The target was the cytoplasmic chaperone TorD from Pseudomonadota.

Target sequence: MSTEITPFEALLQIVDAAGSQSKLAAALGVSSTAAWKWVQSSKRLPAEYVLTAERLYGVSRHDLRPDIYPRDYPPAGKLGRKRRDSHRLCEAAK

Starting nanobody, numbered sequentially along the chain: AVQLQASGGGFVQPGGSLRLSCAASGFTFSDYTMGWFRQAPGKEREFVSYITSKIGITYYEDSVKGRFTISRDNSKNTVYLQMNSLRAEDTATYYCAAGRYWSRSAEYWDYWGQGTQVTVSS

The predicted pose of the binder on its target:
């Protein structure tokens, strides 16, 4: 199942949801140049803005930075998915 | 009522081109990301491309990148898929979709068209 959103795709989703790179920058309290550099160079949202972007735009921390917030929970039994993160489609707590 | 009317499919030789159209009604088109998916017999529906609502960011499945181009015309409430350099493996029913939230996964998409058949055969 290759349905996972990439960090860059998640970044583009919050850019589109904000309506522009400049509007995203304003919402996150950074310069427009910083947001531009994320899109052009680093291809991912910096860690310190992930939870804010999730709250503002509904894009999961697990999609924005899976390296920091892993998507898969270890298959150690049936742990509830109580972290009410983004529940688009890949959320586990079932 | 929401409708997505896909058209433009047909039979084409390998290397040929087709342009698919999807006319939308019943919702505010400019607020929705539009996408194309395809399904060959016996296979799961696969992502092909999307174009986002506000600033028109495009994304393509790797196997079609460079050959297919998605575009939209908000004044006509229509999304297009220009398909060039068609191959036998592109044979499928092509479905357009609309979503306020979007991903490569079909389950994010709110509305679906009936599809249009594309057959690439010599």
């Amino acid at each position: 199942m290759s349905t996972e959103i990439t960090p860059f795709e998640a970044l583009l989703q919050i850019v589109d949801a904000a309506g522009s790179q400049s509007k995203l920058a304003a919402a996150l309290g950074v310069s427009s140049t910083a947001a531009w550099k994320w899109v052009q160079s680093s291809k991912r949202l910096p860690a310190e803005y992930v939870l804010t972007a999730e709250r503002l735009y509904g894009v999961s921390r697990h999609d924005l930075r899976p390296d920091i917030y892993p998507r898969d929970y270890p298959p150690a039994g049936k742990l509830g998915r109580k972290r009410r993160d983004s529940h688009r489609l890949c959320e586990a707590a079932k | 009522a929401v409708q997505l009317q896909a058209s433009g499919g047909g039979f084409v030789q390998p290397g040929g081109s087709l342009r698919l159209s999807c006319a939308a009604s019943g919702f505010t088109f400019s607020d929705y990301t539009m996408g194309w998916f395809r399904q060959a017999p016996g296979k799961e529906r696969e992502f092909v491309s999307y174009i986002t609502s506000k600033i028109g960011i495009t994304y393509y499945e790797d196997s079609v990148k460079g050959r297919f181009t998605i575009s939209r015309d908000n004044s006509k409430n229509t999304v297009y898929l220009q398909m060039n350099s068609l191959r036998a493996e592109d044979t499928a029913t092509y479905y357009c979709a609309a979503g306020r939230y979007w991903s490569r996964s079909a389950e994010y998409w709110d509305y679906w068209g009936q599809g249009t058949q594309v057959t690439v055969s010599s």

All structures and binding outcomes described here were computed, not measured.

With I57R and W102D in place, the binder was predicted to underperform the starting design, which remained the current lead. Binder I57, in CDR2, had rested against target L12, while W102, in CDR3, had covered E9, L12 and Q13 on the same target helix. The variant could not be placed reliably, but putting two charged side chains beside a leucine plausibly cost nonpolar contact.

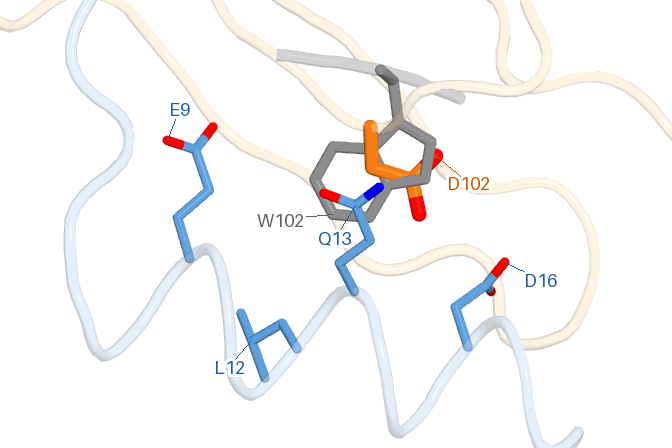
W102D is overlaid on the earlier pose, with the old side chain gray, the new one orange and target E9, L12, Q13 and D16 blue. Throughout, dashed lines are the polar contacts of just the one model drawn; the discussion ignores those that don't recur across predictions.

Following T52G and I55W in CDR2, the modelled complex was less stable. Binder T52 and the backbone of I55 had both hydrogen-bonded to target D16. No dependable structure emerged, so either glycine's lack of a hydroxyl or tryptophan's bulk could have been responsible.

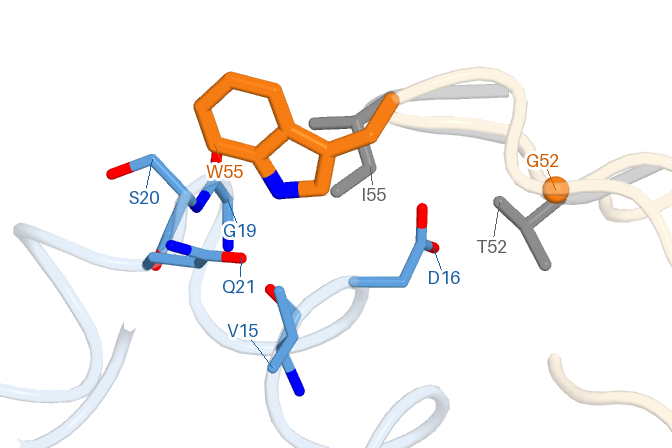
I55W and T52G are overlaid on the earlier pose near target V15, D16 and G19.

For the Y101Q and W102F variant, the predicted strength of binding stayed about level, and neither CDR3 swap was kept. Binder F102 retained target L12 and Q13 but gave up E9, while Q101 reached target I5. As the binder shifted, its I57 met target V15 and its R104 formed a backbone hydrogen bond with target E9, perhaps compensating for the smaller ring.

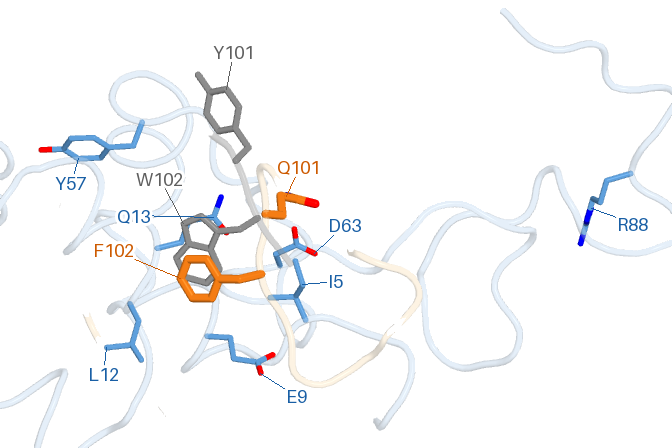
W102F and Y101Q appear with target I5, E9, L12 and Q13.

Together, I55L, I57Y and W102L raised predicted affinity greatly, and this variant became the current lead. Binder L55 kept the backbone bond to target D16 and added contact with V15 and G19. Binder Y57 spanned target L12, V15 and D16, where isoleucine had reached only L12, and L102 settled against target I5, E9 and Q13. Broader nonpolar coverage of the helix probably helped, although no single swap could be credited.

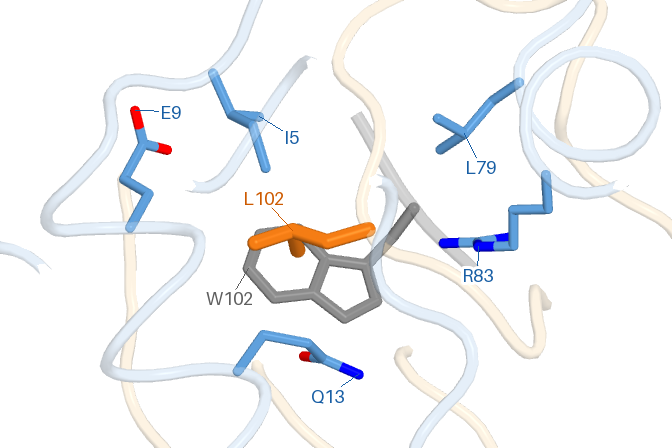
W102L appears near target I5, E9 and Q13, with the old binder overlaid on the new pose.

In the Y57I, Y101F and Y108E variant, predicted recognition of the target was poorer. Binder I57 again reached only target L12, whereas F101 preserved the contact with target G58. In CDR3, E108 formed a salt bridge with target R84, replacing tyrosine's contacts with target G77, K78 and K82. The new charge pair apparently did not repay the lost packing.

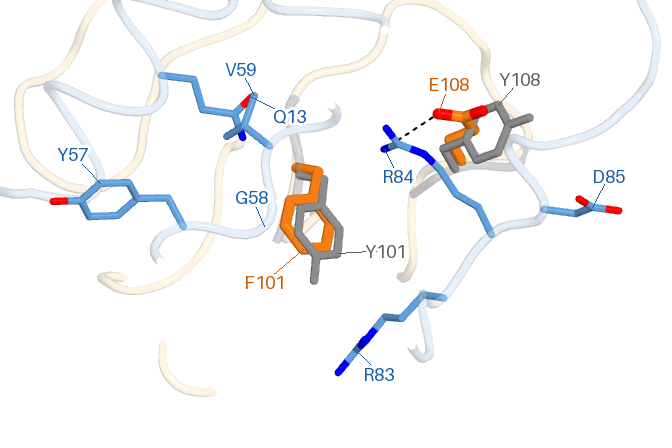
Y108E and Y101F appear with target G58, R83 and R84.

With Y57R and L102V in place, the binder was predicted to fall far short of the current lead. Binder R57 held only target L12, and V102 traded leucine's packing for a backbone hydrogen bond to target Q13. Binder Y50 and Y59 also lost hold of target E9, suggesting a looser fit along the helix.

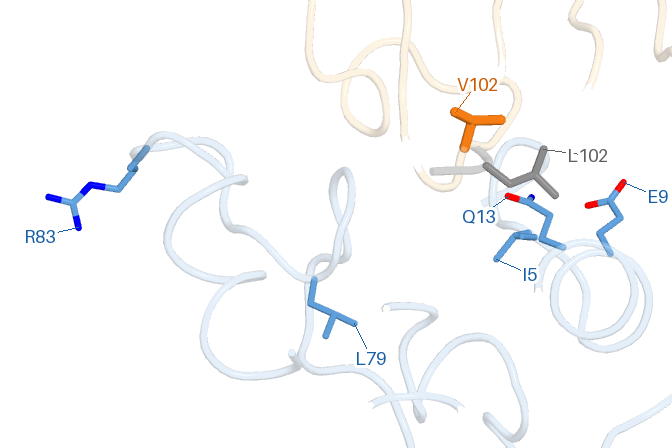
L102V appears with target I5, E9 and Q13.

Following S53Y in CDR2 and S103Y in CDR3, the computed complex was much less stable. Binder S53 had hydrogen-bonded to target D16, which Y53 only grazed. Binder Y103 gained packing against target E4 and I5 and a hydrogen bond to D63, but L102 slipped off target E9. Accommodating two large rings may have displaced the binder from a better position.

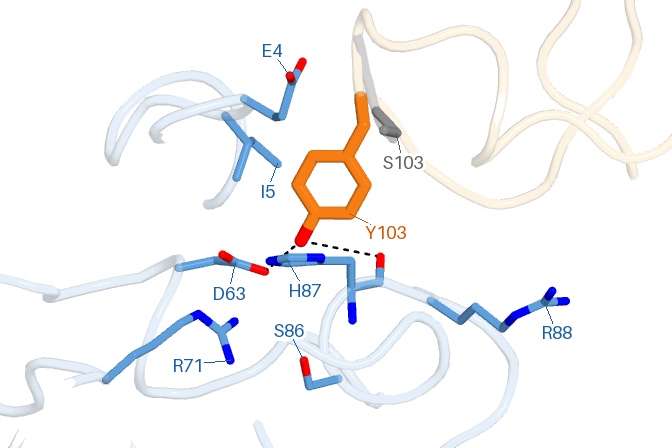
S103Y appears with target E4, I5 and D63.

For the T52A, Y59L and R104Y variant, the expected strength of binding shrank sharply. In the current lead, T52 hydrogen-bonded to target D16, Y59 in CDR2 leaned on target E9, and R104 in CDR3 formed a salt bridge with that glutamate. The variant's placement was uncertain, but it lacked both the hydroxyl and the positive charge that had suited these acidic residues.

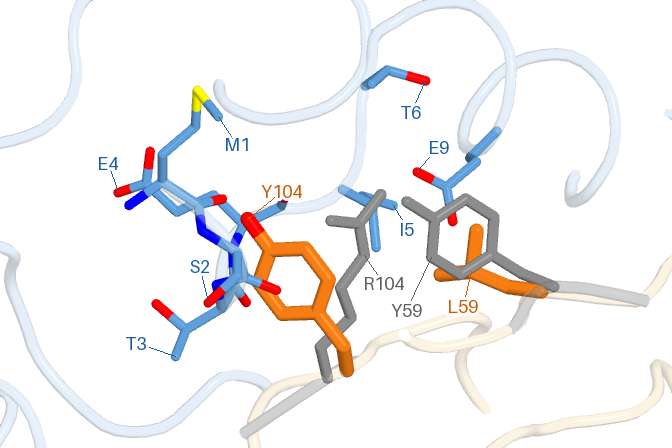
R104Y and Y59L are overlaid on the earlier pose near target T3, I5 and E9.

The CDR3 swaps Y101L and S105N raised predicted affinity, and both were carried into the current lead. Binder Y101 had lain against target G58, which L101 only brushed, and position 105 made only glancing contact with target T3 before and after. The binder shifted, but these contacts did not explain the gain.

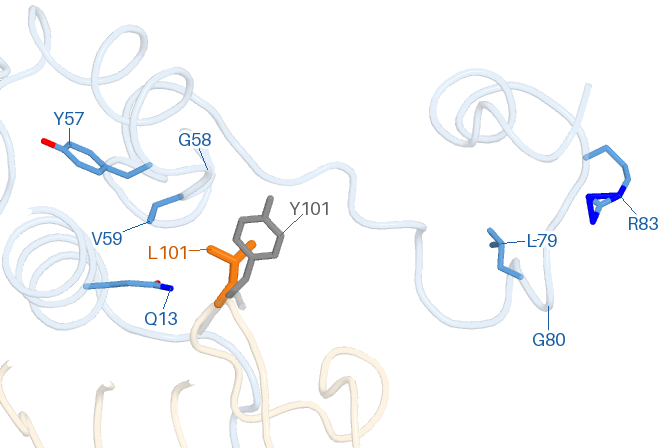
Y101L appears with target Q13, G58 and V59.

In the Y57F, R104T and N105S variant, modelled recognition of the target was far poorer, and no clear binding arrangement emerged. Threonine could not reproduce the salt bridge from binder R104 to target E9, a likely cost. The effects of removing the hydroxyl from binder Y57 and restoring serine at 105 could not be separated from it.

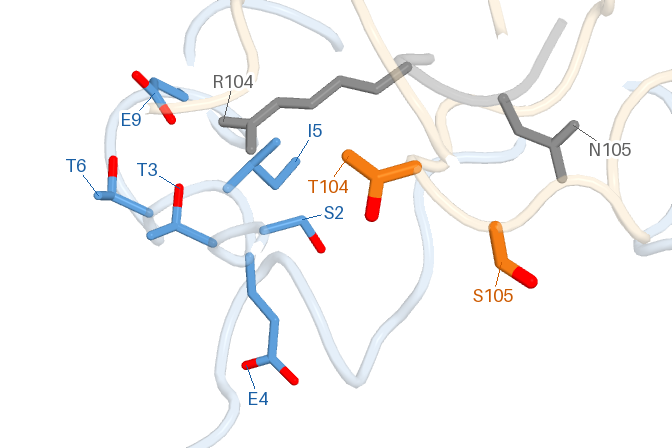
R104T and N105S appear with target T3, I5 and E9.

With K54N and R104N in place, the binder was predicted to trail the current lead by a wide margin, and its position was unresolved. Binder K54, in CDR2, had bonded to target D16 through its backbone, which asparagine could in principle also do. Losing the salt bridge from R104 to target E9 seemed the likelier cause, though both swaps removed positive charge near acidic residues.

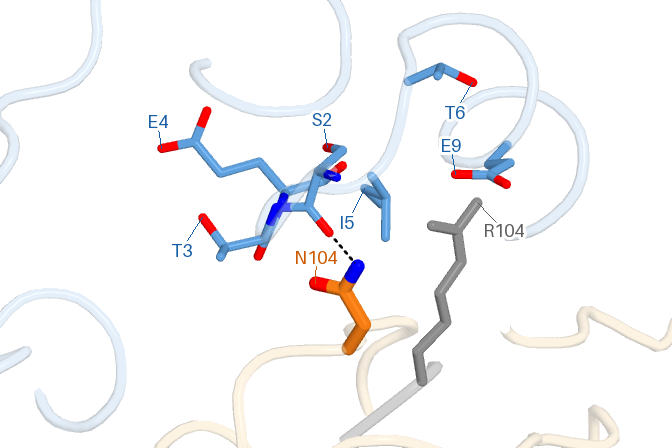
R104N appears with target T3, I5 and E9.

Following R100Y and R104Q in CDR3, the predicted complex was far less stable and lacked a trustworthy geometry. Binder R100 had only skimmed target Q13, whereas R104 had paired with target E9. Glutamine is long and polar but neutral, so the result again pointed toward a need for charge at 104.

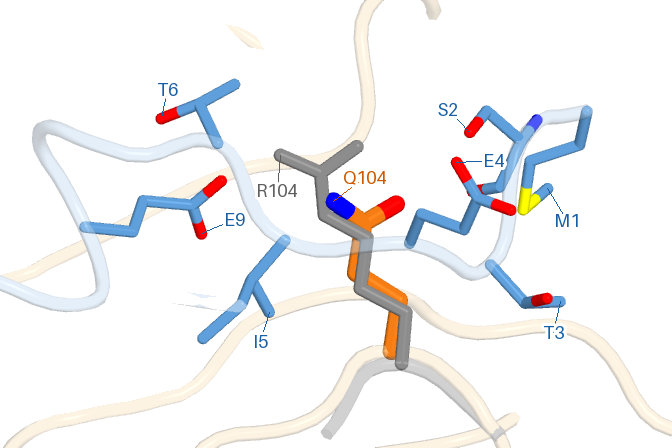
R104Q is overlaid on the earlier pose near target T3 and E9.

For the L55F and Y57R variant, the computed strength of binding fell steeply. Binder L55 and Y57 had together covered target L12, V15, D16 and G19. The new contacts could not be established, but a rigid phenyl ring and a flexible, charged arginine may have fitted this largely nonpolar patch poorly.

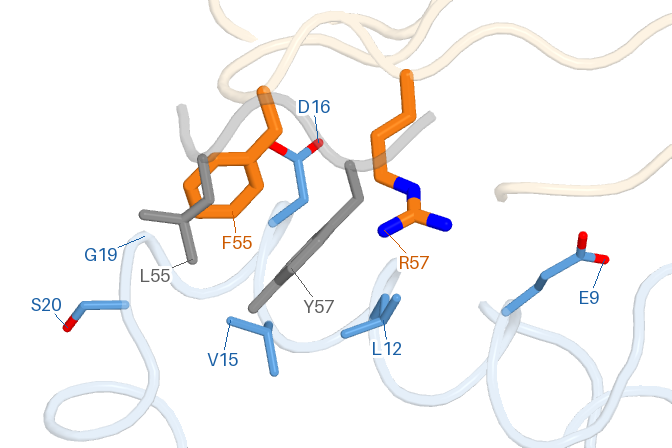
L55F and Y57R appear with target L12, V15, D16 and G19.

The CDR2 swaps S53P and G56N increased predicted affinity, making this variant the current lead. Binder P53 pressed against target D16 in place of serine's hydrogen bonds, while position 56 stayed at the fringe of that residue. Binder Y59 and R104 lost their packing against target E9 and T3, respectively. The contacts offered no clear reason for the gain, though proline may have stiffened the loop in a useful shape.

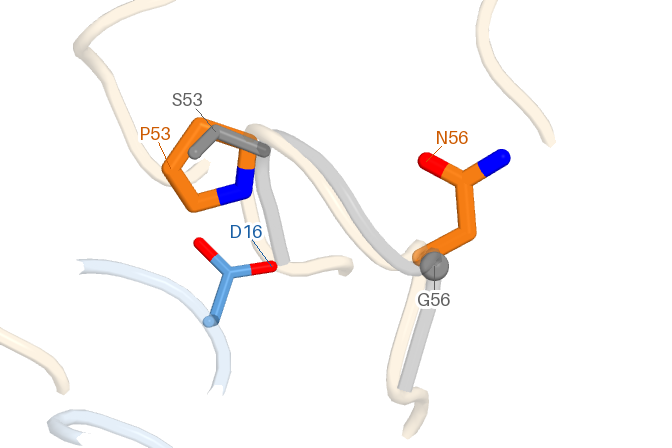
S53P and G56N appear with target D16.

In the L55Y and Y57R variant, predicted recognition of the target was much poorer, with no reliable structure to inspect. The swaps again put an aromatic ring and a charge where binder L55 and Y57 had flanked target V15. Any attraction between arginine and target D16 apparently could not replace that packing.

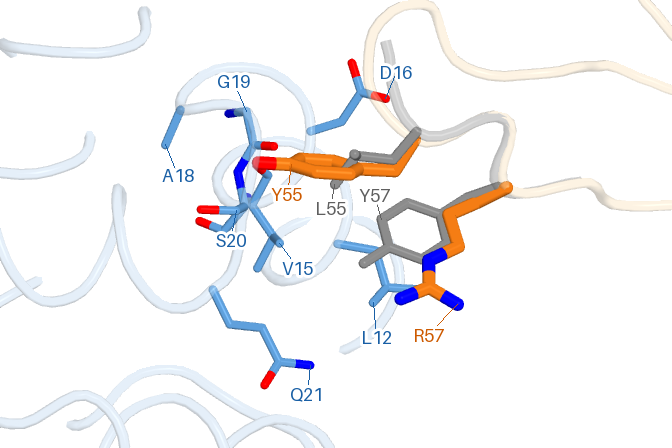
L55Y and Y57R are overlaid on the earlier pose near target L12, V15 and D16.

With P53S, K54R and Y57R in place, the binder was expected to underperform the current lead severely, and it could not be positioned with confidence. All three original residues had contacted target D16. Since serine at 53 had served in earlier leads and K54R conserved charge, suspicion fell mainly on the loss of the binder's Y57 ring.

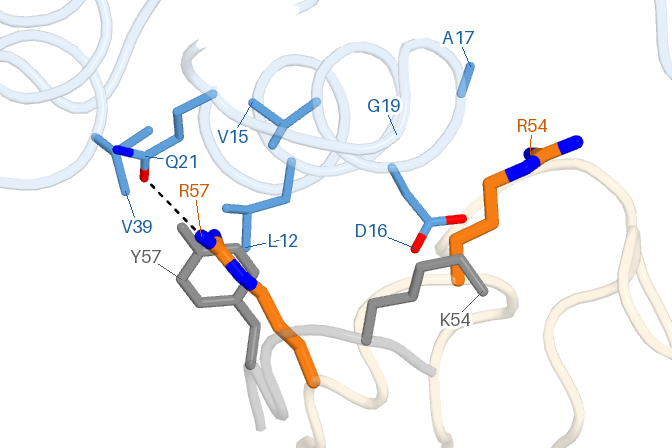
Y57R and K54R appear with target L12, V15, D16 and A17.

Following T52S, P53S and Y57L, the modelled complex was much less stable and its arrangement uncertain. Serine kept a hydroxyl at binder position 52 but offered less surface to target D16. Leucine at 57 was nonpolar yet shorter than tyrosine, suggesting that spanning target L12, V15 and D16 took reach as well as hydrophobicity.

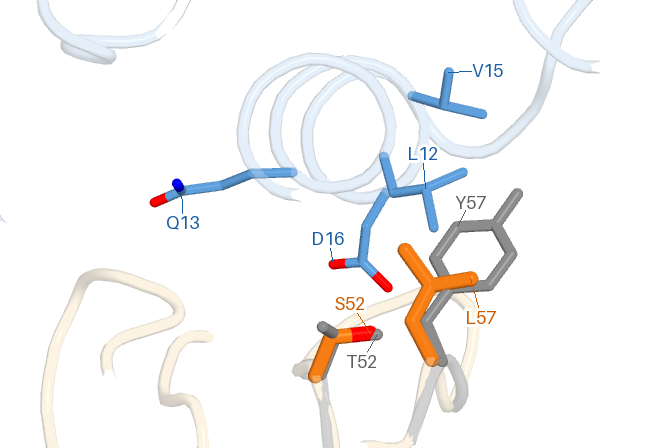
Y57L and T52S are overlaid on the earlier pose near target L12, V15 and D16.

For the Y57R and L102T variant, the predicted strength of binding dropped heavily, and no convincing placement was found. Binder L102 had nestled against target I5, E9 and Q13, with backbone hydrogen bonds to T3 and Q13. The smaller, more polar threonine probably filled that space less well, adding to the loss of binder Y57.

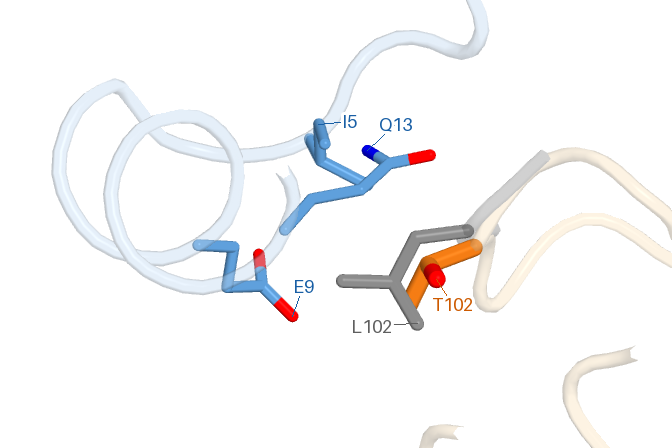
L102T is overlaid on the earlier pose near target I5, E9 and Q13.

The best design overall carried S53P, I55L, G56N, I57Y, Y101L, W102L and S105N. It was predicted to bind far better than the starting nanobody, with a confidently modelled interface.

Final sequence: AVQLQASGGGFVQPGGSLRLSCAASGFTFSDYTMGWFRQAPGKEREFVSYITPKLNYTYYEDSVKGRFTISRDNSKNTVYLQMNSLRAEDTATYYCAAGRLLSRNAEYWDYWGQGTQVTVSS

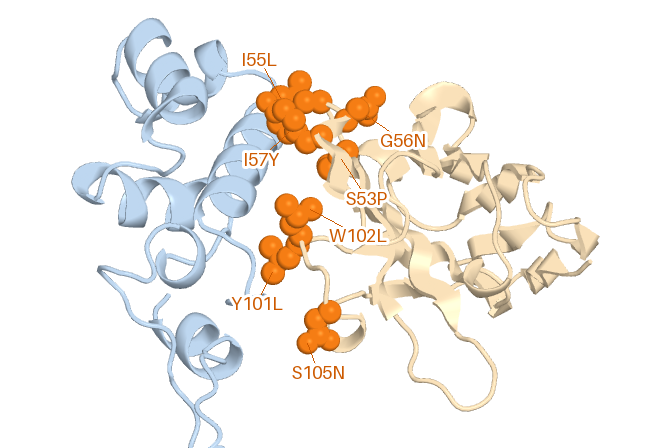
The final complex shows the target in pale blue and the binder in pale orange, with side chains that differ from the start as orange spheres.

The predictions favored a binder that covered the target helix around L12 and V15 while engaging its acidic E9 and D16. In CDR2, this meant leucine at 55 and tyrosine at 57 for packing, with T52 and the backbones of K54 and L55 hydrogen-bonding to target D16. Target E9 took a hydrogen bond from binder Y50 and a salt bridge from R104. In CDR3, leucine at 102 fitted against target I5, E9 and Q13, while binder L101, S103 and Y108 gathered around target T3. Binder P53 with N56, and L101 with N105, were favored as pairs, for reasons the contacts left open.

The predictions disfavored variants that replaced binder T52 or Y57, removed the charge at 104, put aromatic rings at 55 or at both 53 and 103, or placed aspartate, valine or threonine at 102. Because every variant combined swaps, these preferences remained inferences, best supported where they recurred most, at Y57 and R104.